# Mutating an antibody Fv against a Bauldia litoralis UPF0235 protein

The target was UPF0235 protein SAMN02982931_00507 from Bauldia litoralis.

Target sequence: MARCFRVETGAVTVAVRLTPKASRNAMDGVAALSDGRPVAVARVTTPPADGAANKALSLLLAKTFKVPKSAVSIVSGHTSRLKQVRIEGDPDALSEIIAAWPVLS

Starting Fv, with VH and VL each numbered sequentially: VH: EVQLVESGGGLVQPGRSLKLSCLASGSAVTDGSMKWIRQAPGKGLEWVASISSDGSEKYYADTVKGRFTISRDNARNTLYLQMTSLRSEDTALYYCAAKDPNLNVFVMSFWGPGTVVTVSS VL: EIVLTQSPTTMAASPGEKVTLNCLASSSVNYITWYQQKSGASPKLWIYGTSNLASGVPNRFSGSGSGTSYSLAISSMEAEDVATYYCLHLSVSGTLTFGAGTKLELK

The predicted pose of the binder on its target:
Amino acid sequence: MARCFRVETGAVTVAVRLTPKASRNAMDGVAALSDGRPVAVARVTTPPADGAANKALSLLLAKTFKVPKSAVSIVSGHTSRLKQVRIEGDPDALSEIIAAWPVLS
Amino acid sequence: EVQLVESGGGLVQPGRSLKLSCLASGSAVTDGSMKWIRQAPGKGLEWVASISSDGSEKYYADTVKGRFTISRDNARNTLYLQMTSLRSEDTALYYCAAKDPNLNVFVMSFWGPGTVVTVSS
Amino acid sequence: EIVLTQSPTTMAASPGEKVTLNCLASSSVNYITWYQQKSGASPKLWIYGTSNLASGVPNRFSGSGSGTSYSLAISSMEAEDVATYYCLHLSVSGTLTFGAGTKLELK
């Protein structure tokens, strides 16, 4: 499976599929979309409306990567389940964290 | 098979400068970050510096900040460590280490045999 | 800055004994990497991402842990396992930290 992220100067950008109104906030792992593109699968408890799910996703990712909230920004897909999320930090360290996520069937 | 060979070590007086080189051969090692790790005689491993694959990001241990400069020349597959204001506590075996470019994770998979730096009056 | 404290500093084990080496982080980390270094040789990647064995590492080795507490275990000590083992963490700020190492000897 190809990477769900790309390395940039001082950051990674992760392709995320977000499921709102879930039973808990979680990063589930990496899955392939129907067209084969890999995505990180995230769930948040908040409803999808009014940017609440985007805020919850940003907090979840900040906690997951142990970075400040300000290091996490949604760069595309603000109104879509499929998002591009930029996370600032050492790309080697960030890549290692992503590589530990389970591959979902 | 990636191979790393360090050179440029030697005996120098405190306050002097020395430049280390690490020649990489084999796979596309220049596609990943590289690091200098040192080990004083009878002591443990200590990180010195890191450089990103394109050379644009550099990181240093506090013990060497302002004195050492890491650089790389990807056209020559060579990593450098310019050391200035050397001190006796810089005496160590200096290893070059590199990520496996075929892995999606950072691990220092390849290490050279090291080059010895002795700082003594 | 993260400090990694390895214990014990030195350990001796007889062939066949179970061995556990510990790595304690000063604050929570996402993963720990382990290196093996034999006398006179360069370090070798041994365990990465806390629990993944590097290529060629015998199955008697395992890694585990979370948060601040991590370990490397050998289910049955063998003479070839004599080495110093270092834990390591790479932070999101780009800082790389080694523990001081545990020297494993044959009893």
């Amino acid at each position: 499976m190809a990477r769900c992220f790309r390395v940039e100067t001082g950051a990674v950008t992760v392709a995320v599929r977000l499921t709102p109104k879930a039973s808990r906030n979680a990063m589930d792992g990496v899955a392939a979309l129907s067209d084969g593109r890999p995505v990180a699968v995230a769930r948040v408890t908040t409803p999808p409306a009014d940017g609440a799910a985007n805020k919850a996703l940003s907090l979840l990712l900040a906690k997951t990567f142990k970075v400040p909230k300000s290091a996490v920004s949604i760069v595309s897909g603000h109104t879509s389940r499929l998002k591009q999320v930029r996370i600032e930090g050492d790309p080697d360290a960030l890549s290692e964290i992503i590589a530990a996520w389970p591959v979902l069937s | 098979e990636v191979q790393l060979v360090e050179s440029g070590g030697g005996l120098v007086q405190p306050g002097r400068s020395l430049k280390l080189s690490c020649l990489a051969s084999g796979s596309a090692v220049t596609d990943g970050s590289m690091k200098w790790i040192r080990q004083a005689p009878g002591k443990g491993l200590e990180w010195v510096a890191s450089i990103s694959s394109d050379g644009s990001e550099k990181y240093y241990a506090d013990t060497v900040k302002g004195r050492f400069t890491i650089s790389r020349d990807n056209a020559r597959n060579t990593l450098y460590l310019q050391m200035t204001s050397l001190r006796s506590e810089d005496t160590a075996l200096y290893y070059c280490a590199a990520k496996d470019p075929n892995l999606n994770v950072f691990v220092m998979s390849f290490w050279g045999p090291g080059t010895v730096v002795t700082v003594s009056s | 800055e993260i400090v990694l404290t390895q214990s014990p500093t030195t350990m001796a084990a007889s062939p066949g004994e179970k061995v556990t080496l510990n790595c304690l982080a000063s604050s929570s980390v996402n993963y720990i990497t382990w290196y093996q270094q034999k006398s006179g040789a360069s370090p070798k990647l041994w365990i990465y991402g806390t629990s993944n064995l590097a290529s060629g590492v015998p199955n008697r080795f395992s890694g585990s842990g979370s948060g601040t507490s991590y370990s490397l275990a050998i289910s049955s000590m063998e003479a070839e396992d004599v080495a110093t083992y270092y834990c390591l963490h790479l932070s999101v700020s780009g800082t790389l930290t080694f523990g001081a190492g545990t020297k494993l000897e044959l009893k």

All structures were modelled, and whether a mutation strengthened, weakened or maintained binding was computed rather than measured.

## 1. VH S33G + VL L90D

This pair was predicted to diminish binding sharply. In the starting design, VH Ser33 hydrogen-bonded to target Asp92, while VL Leu90 lay against target Asp92 and Ala93. The variant could not be placed reliably. Removing the hydroxyl and putting a carboxylate beside an aspartate were both plausible costs.

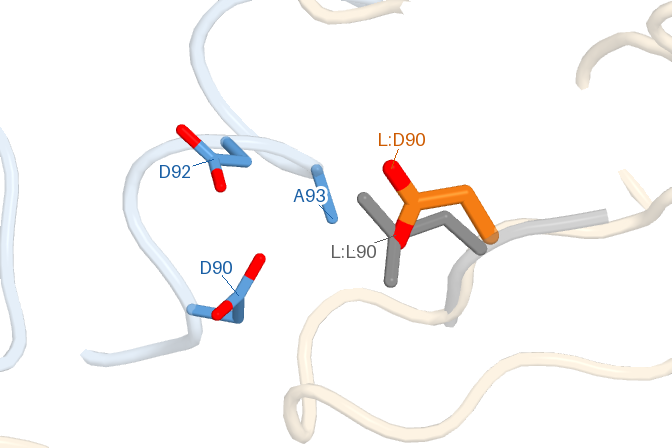
VL L90D overlaid on the earlier design's pose, with the old side chain gray, the new one orange and target Asp90, Asp92 and Ala93 blue. Here and below, any dashes link polar atoms that lie close in one sampled model; a bond that most other predictions lack is treated as absent in the text.

## 2. VL N30F + VL V92T

The variant was expected to be a weaker binder than the start. VL Phe30 rested against target Thr64, Lys66 and Ile97 but lacked the asparagine's hydrogen bond to the Thr64 backbone. VL Thr92 gave up nonpolar contact with target Val67 while reaching Ala93 and bonding to the Lys66 backbone. Either loss may have outweighed the gains.

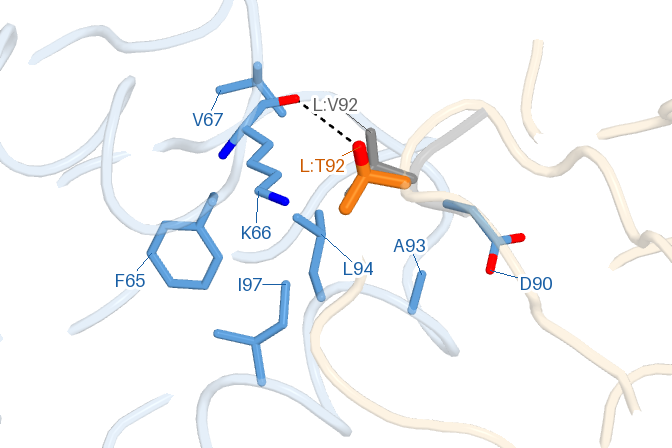
VL V92T among target Lys66, Val67, Asp90, Ala93 and Leu94.

## 3. VH S56K + VL V92P

These mutations were computed to be favorable, and the variant became the working design. VH Lys56 lay against target Thr9, which serine had only grazed. Nearby, VH Asp54 gained a hydrogen bond to that threonine, and VH Glu57 settled against target Gly10. VL Pro92 kept valine's contacts with target Val67 and Leu94 and its main-chain hydrogen bond with Asp90. The benefit could have come from a closer fit in CDR-H2, from proline stiffening CDR-L3, or both.

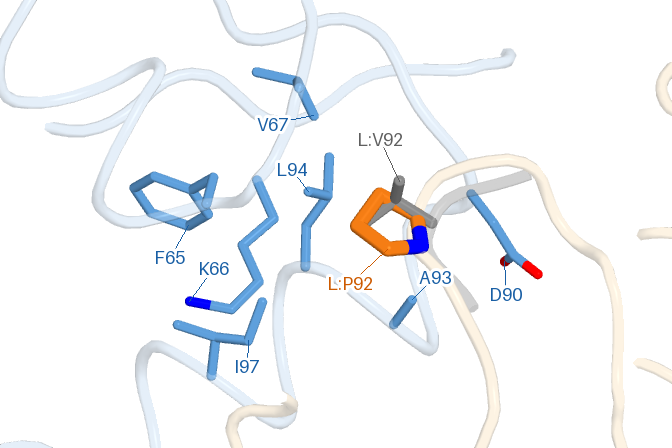
VL V92P beside target Val67, Asp90 and Leu94.

## 4. VH D54P + VL L90I

Against the new working design, this combination was computed to be unfavorable. VH Pro54 lost the hydrogen bond to target Thr9, and VH Lys56 came away too. VL Ile90 still met target Ala93 but no longer Asp92. A new salt bridge from VH Lys35 to target Asp92 apparently did not compensate.

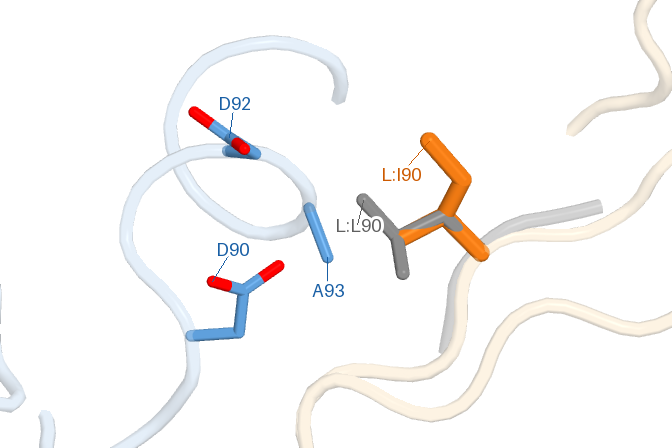
VL L90I near target Asp90, Asp92 and Ala93.

## 5. VL S28Y + VL G49E

A much weaker binder was expected from this pair. VL Ser28 had been just within reach of target Lys66, and VL Gly49 of target Glu96. No trustworthy complex emerged, so repulsion between the glutamates and crowding by tyrosine remained conjectures.

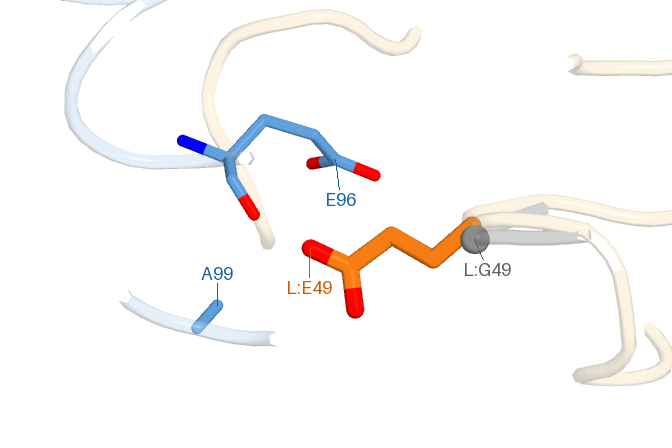
VL G49E superimposed on the earlier design's pose, with target Glu96 and Ala99.

## 6. VH D54R + VH Y59P

Together these were predicted to diminish binding greatly. VH Asp54 had bonded to target Thr9 and VH Tyr59 had leaned on target Asp90, whereas neither replacement held a lasting contact. Proline may also have distorted the strand leaving CDR-H2.

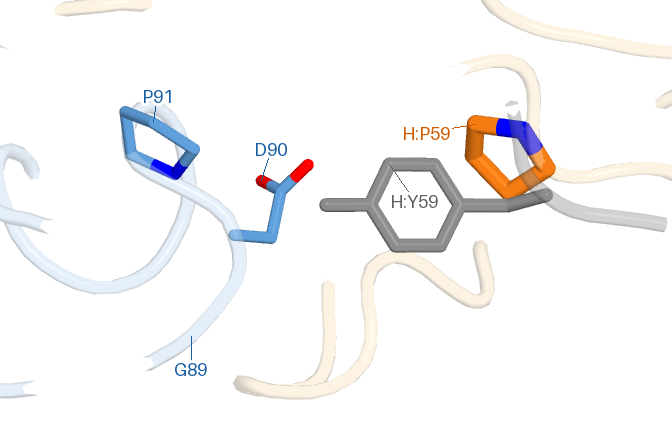
VH Y59P beside target Gly89, Asp90 and Pro91.

## 7. VH F106L + VL G49E

The result was computed to be highly unfavorable. VH Phe106 had sat against target Asp92 and bonded through its backbone to Glu96, but the variant had no dependable binding mode. Both variants carrying VL G49E fared this way, casting suspicion on an acid near target Glu96 and leaving the cost of losing the phenyl ring unresolved.

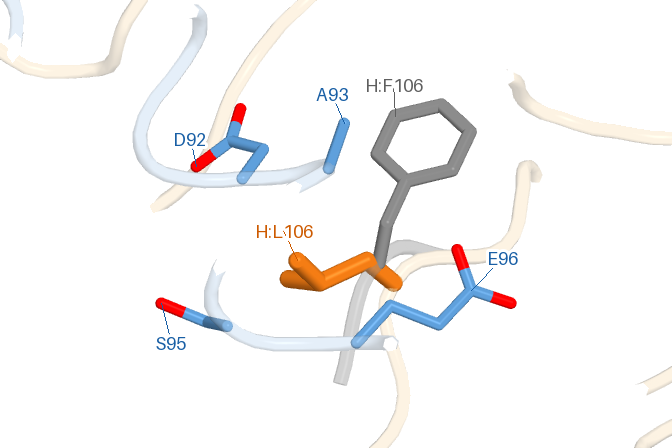
VH F106L with target Asp92, Ala93, Ser95 and Glu96.

## 8. VH D54Y + VL N30R

This variant was expected to be a far weaker binder. VH Tyr54 forfeited the hydrogen bond to target Thr9. VL Arg30 kept contact with target Ile97 and bonded to the backbone of Lys63 and Thr64, but brought its positive charge close to target Lys66. Repulsion and the lost bond may have outweighed the added contacts.

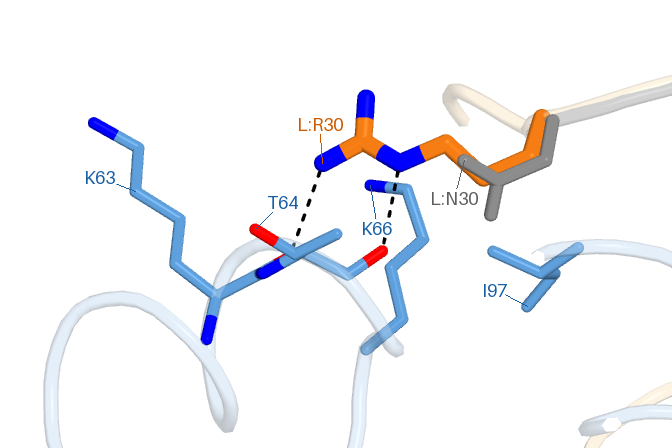
VL N30R near target Lys63, Thr64, Lys66 and Ile97.

## 9. VH V105S + VL N30S

The two serines were computed to be roughly neutral and were not kept. VH Ser105 replaced valine's packing against target Glu96 with a hydrogen bond, perhaps an even trade. VL Ser30 met target Ile97, as asparagine had.

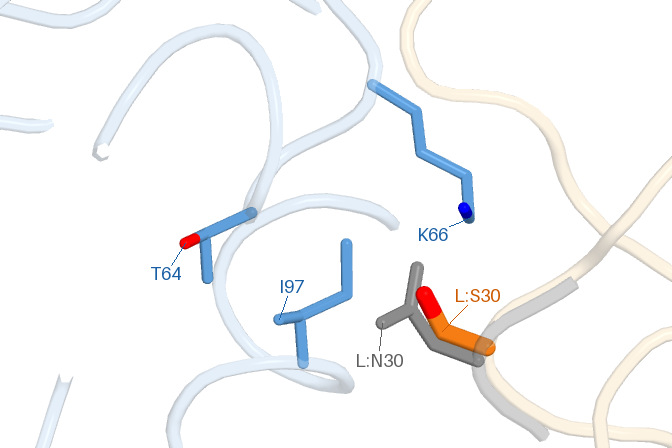
VL N30S with target Thr64, Lys66 and Ile97.

## 10. VH N104H + VL Y31R

Predicted binding hardly moved, and the working design stood. VH His104 lost the hydrogen bonds that asparagine had made with target Arg3 and Ser95. VL Arg31 retained tyrosine's contact with target Glu96, added a salt bridge to it and reached Ile97, while VH Lys35 paired with target Asp92. Gains and losses may have cancelled.

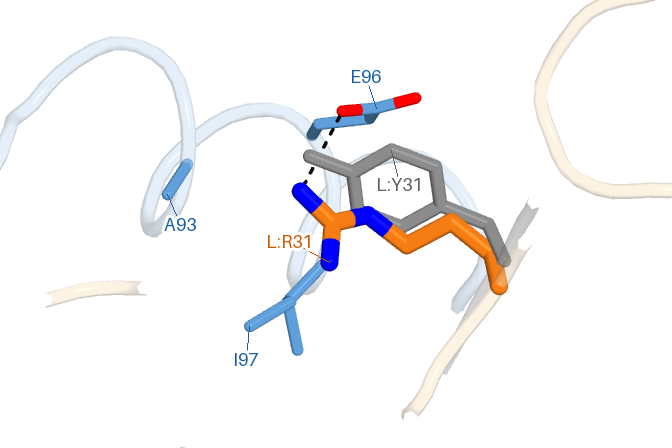
VL Y31R facing target Ala93, Glu96 and Ile97.

## 11. VH V105M + VL G94A

These mutations were predicted to diminish binding. VH Met105 lay against target Ala99 where valine had met Glu96, and VL Ala94 pressed on target Asp90, which glycine had only skimmed. The contacts offered no clear explanation, although either larger side chain might have introduced strain.

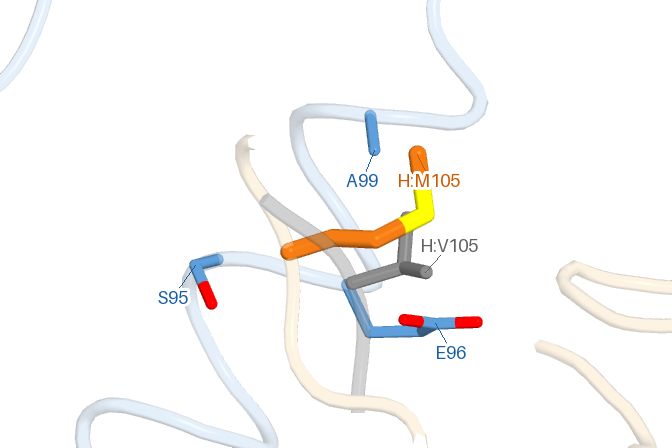
VH V105M near target Ser95, Glu96 and Ala99.

## 12. VL Y31L + VL T95V

This pair was predicted to boost binding and entered the working design. VL Leu31 kept the contact with target Glu96 and added Ala100, one helical turn along, whose methyl group was a natural partner for an aliphatic side chain. VL residue 95 made no persistent target contact before or after. The bridge from VH Lys35 to target Asp92 also formed, and VL Pro92 left target Leu94, but both shifts had occurred in unfavorable variants. Leucine was the likelier contributor, though an indirect effect of valine could not be excluded.

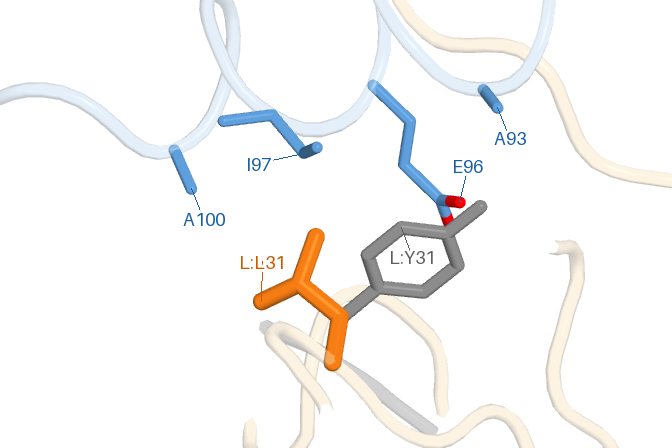
VL Y31L alongside target Ala93, Glu96, Ile97 and Ala100.

## 13. VL S28N + VL G94F

Relative to the updated working design, the variant was computed to be strongly unfavorable. VL Ser28 and VL Gly94 had only brushed target Lys66 and Asp90, respectively, and the new complex could not be modelled with confidence. Taken with the earlier VL G94A variant, this suggested little room at position 94, though neither mutation was tested alone.

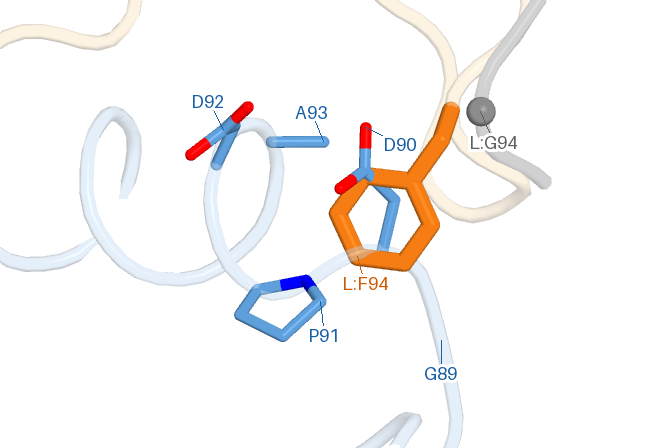
VL G94F placed on the earlier design's pose, beside target Gly89 through Ala93.

## 14. VH N104D + VL S91K

An equally strong binder, more or less, was expected, and neither mutation was retained. VH Asn104 had grazed target Ala99; aspartate instead lay against target Arg3, without an evident salt bridge. VL Lys91, like serine, stayed at the fringe of target Asp90 and Ala93.

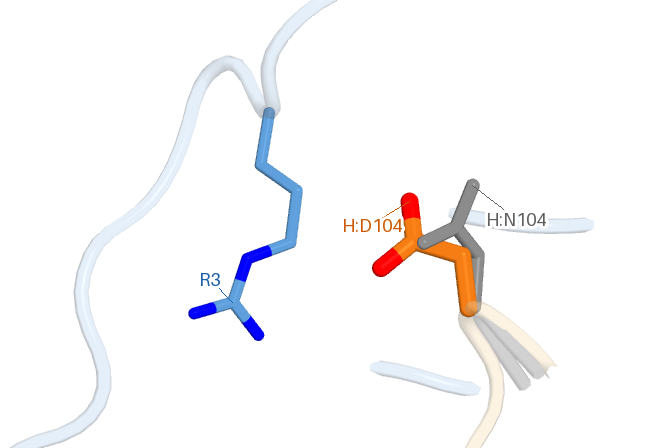
VH N104D next to target Arg3.

## 15. VH D54N + VL L31V

These were predicted to leave binding about the same and were set aside. VH Asp54 by now made only glancing contact with target Thr9, as did asparagine, so its charge seemed dispensable. VL Val31 held target Glu96 but fell short of Ala100, which argued against that alanine contact alone explaining the earlier gain.

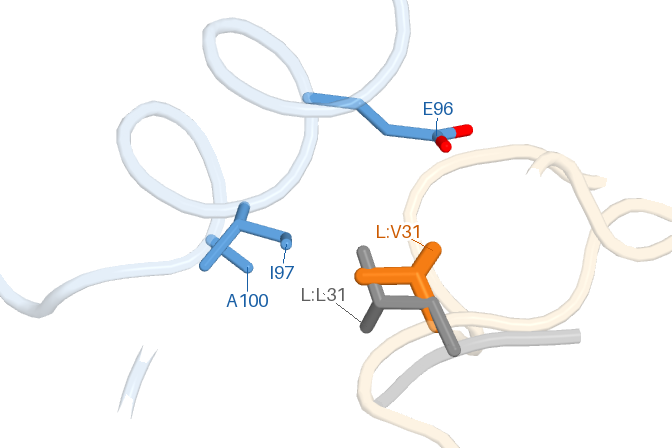
VL L31V with target Glu96, Ile97 and Ala100.

## 16. VH V105A + VL V29I

The computed effect was close to neutral, leaving the working design unchanged. VH Ala105 met target Glu96 in place of valine's contact with Ala99. VL Ile29 remained as marginal to target Lys66 as valine had been.

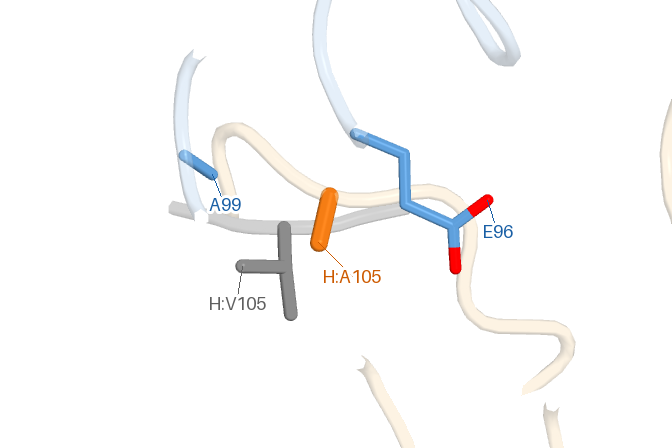
VH V105A near target Glu96 and Ala99.

## 17. VH N104S + VL S91Q

This variant was expected to bind about as well and was not adopted. VH Ser104 gave up a faint contact with target Ala99, and VL Gln91 skirted target Asp90 and Ala93 just as serine had. Both positions appeared peripheral.

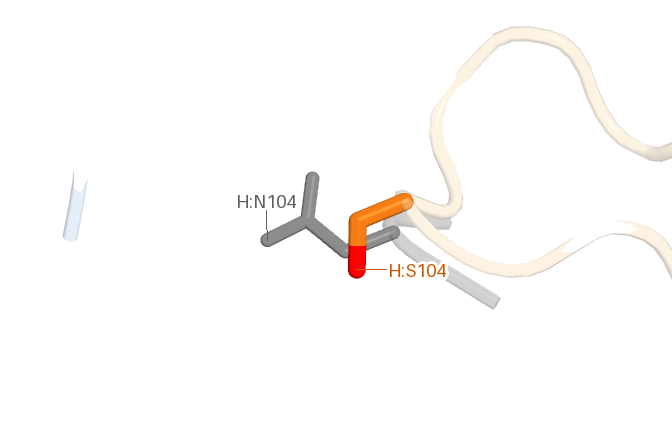
VH N104S, with no target residue close enough to be drawn.

## The final design and what the target wants

The best design was variant 12, which carried VH S56K + VL Y31L + VL V92P + VL T95V. It had a confidently modelled interface and was expected to be a far stronger binder than the start.

Final sequence: VH: EVQLVESGGGLVQPGRSLKLSCLASGSAVTDGSMKWIRQAPGKGLEWVASISSDGKEKYYADTVKGRFTISRDNARNTLYLQMTSLRSEDTALYYCAAKDPNLNVFVMSFWGPGTVVTVSS VL: EIVLTQSPTTMAASPGEKVTLNCLASSSVNLITWYQQKSGASPKLWIYGTSNLASGVPNRFSGSGSGTSYSLAISSMEAEDVATYYCLHLSPSGVLTFGAGTKLELK

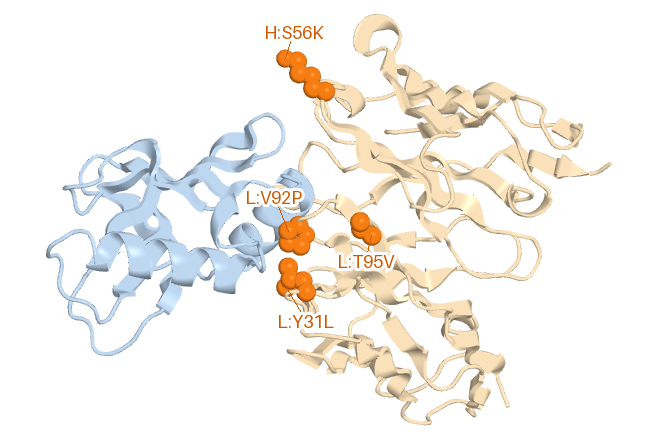
The whole final complex, with the target pale blue, the binder pale orange and side chains that differ from the start as orange spheres.

The predictions favored surrounding target Asp92 with a hydroxyl at VH 33, a positive charge at VH 35, and nonpolar packing from VH Phe106 and VL Leu90. Further along that helix they favored an aliphatic residue, leucine or valine, at VL 31 against target Glu96. Compact side chains suited VH 105 (valine, alanine or serine), and small polar ones suited VL 30 beside target Ile97.

At the target's loops, the preferred design placed VL Pro92 against target Val67 with a main-chain bond to Asp90, VH Tyr59 against the same aspartate, and VH Lys56 and VH Glu57 along target Thr9. Aspartate or asparagine served at VH 54, while VH 104 and VL 91 tolerated varied replacements.

Because mutations came in pairs, the warnings were inferences. The predictions argued against acids at VL 49 or VL 90, anything larger than glycine at VL 94, bulky residues at VL 30, VH 54 or VH 105, and proline at VH 54 or VH 59.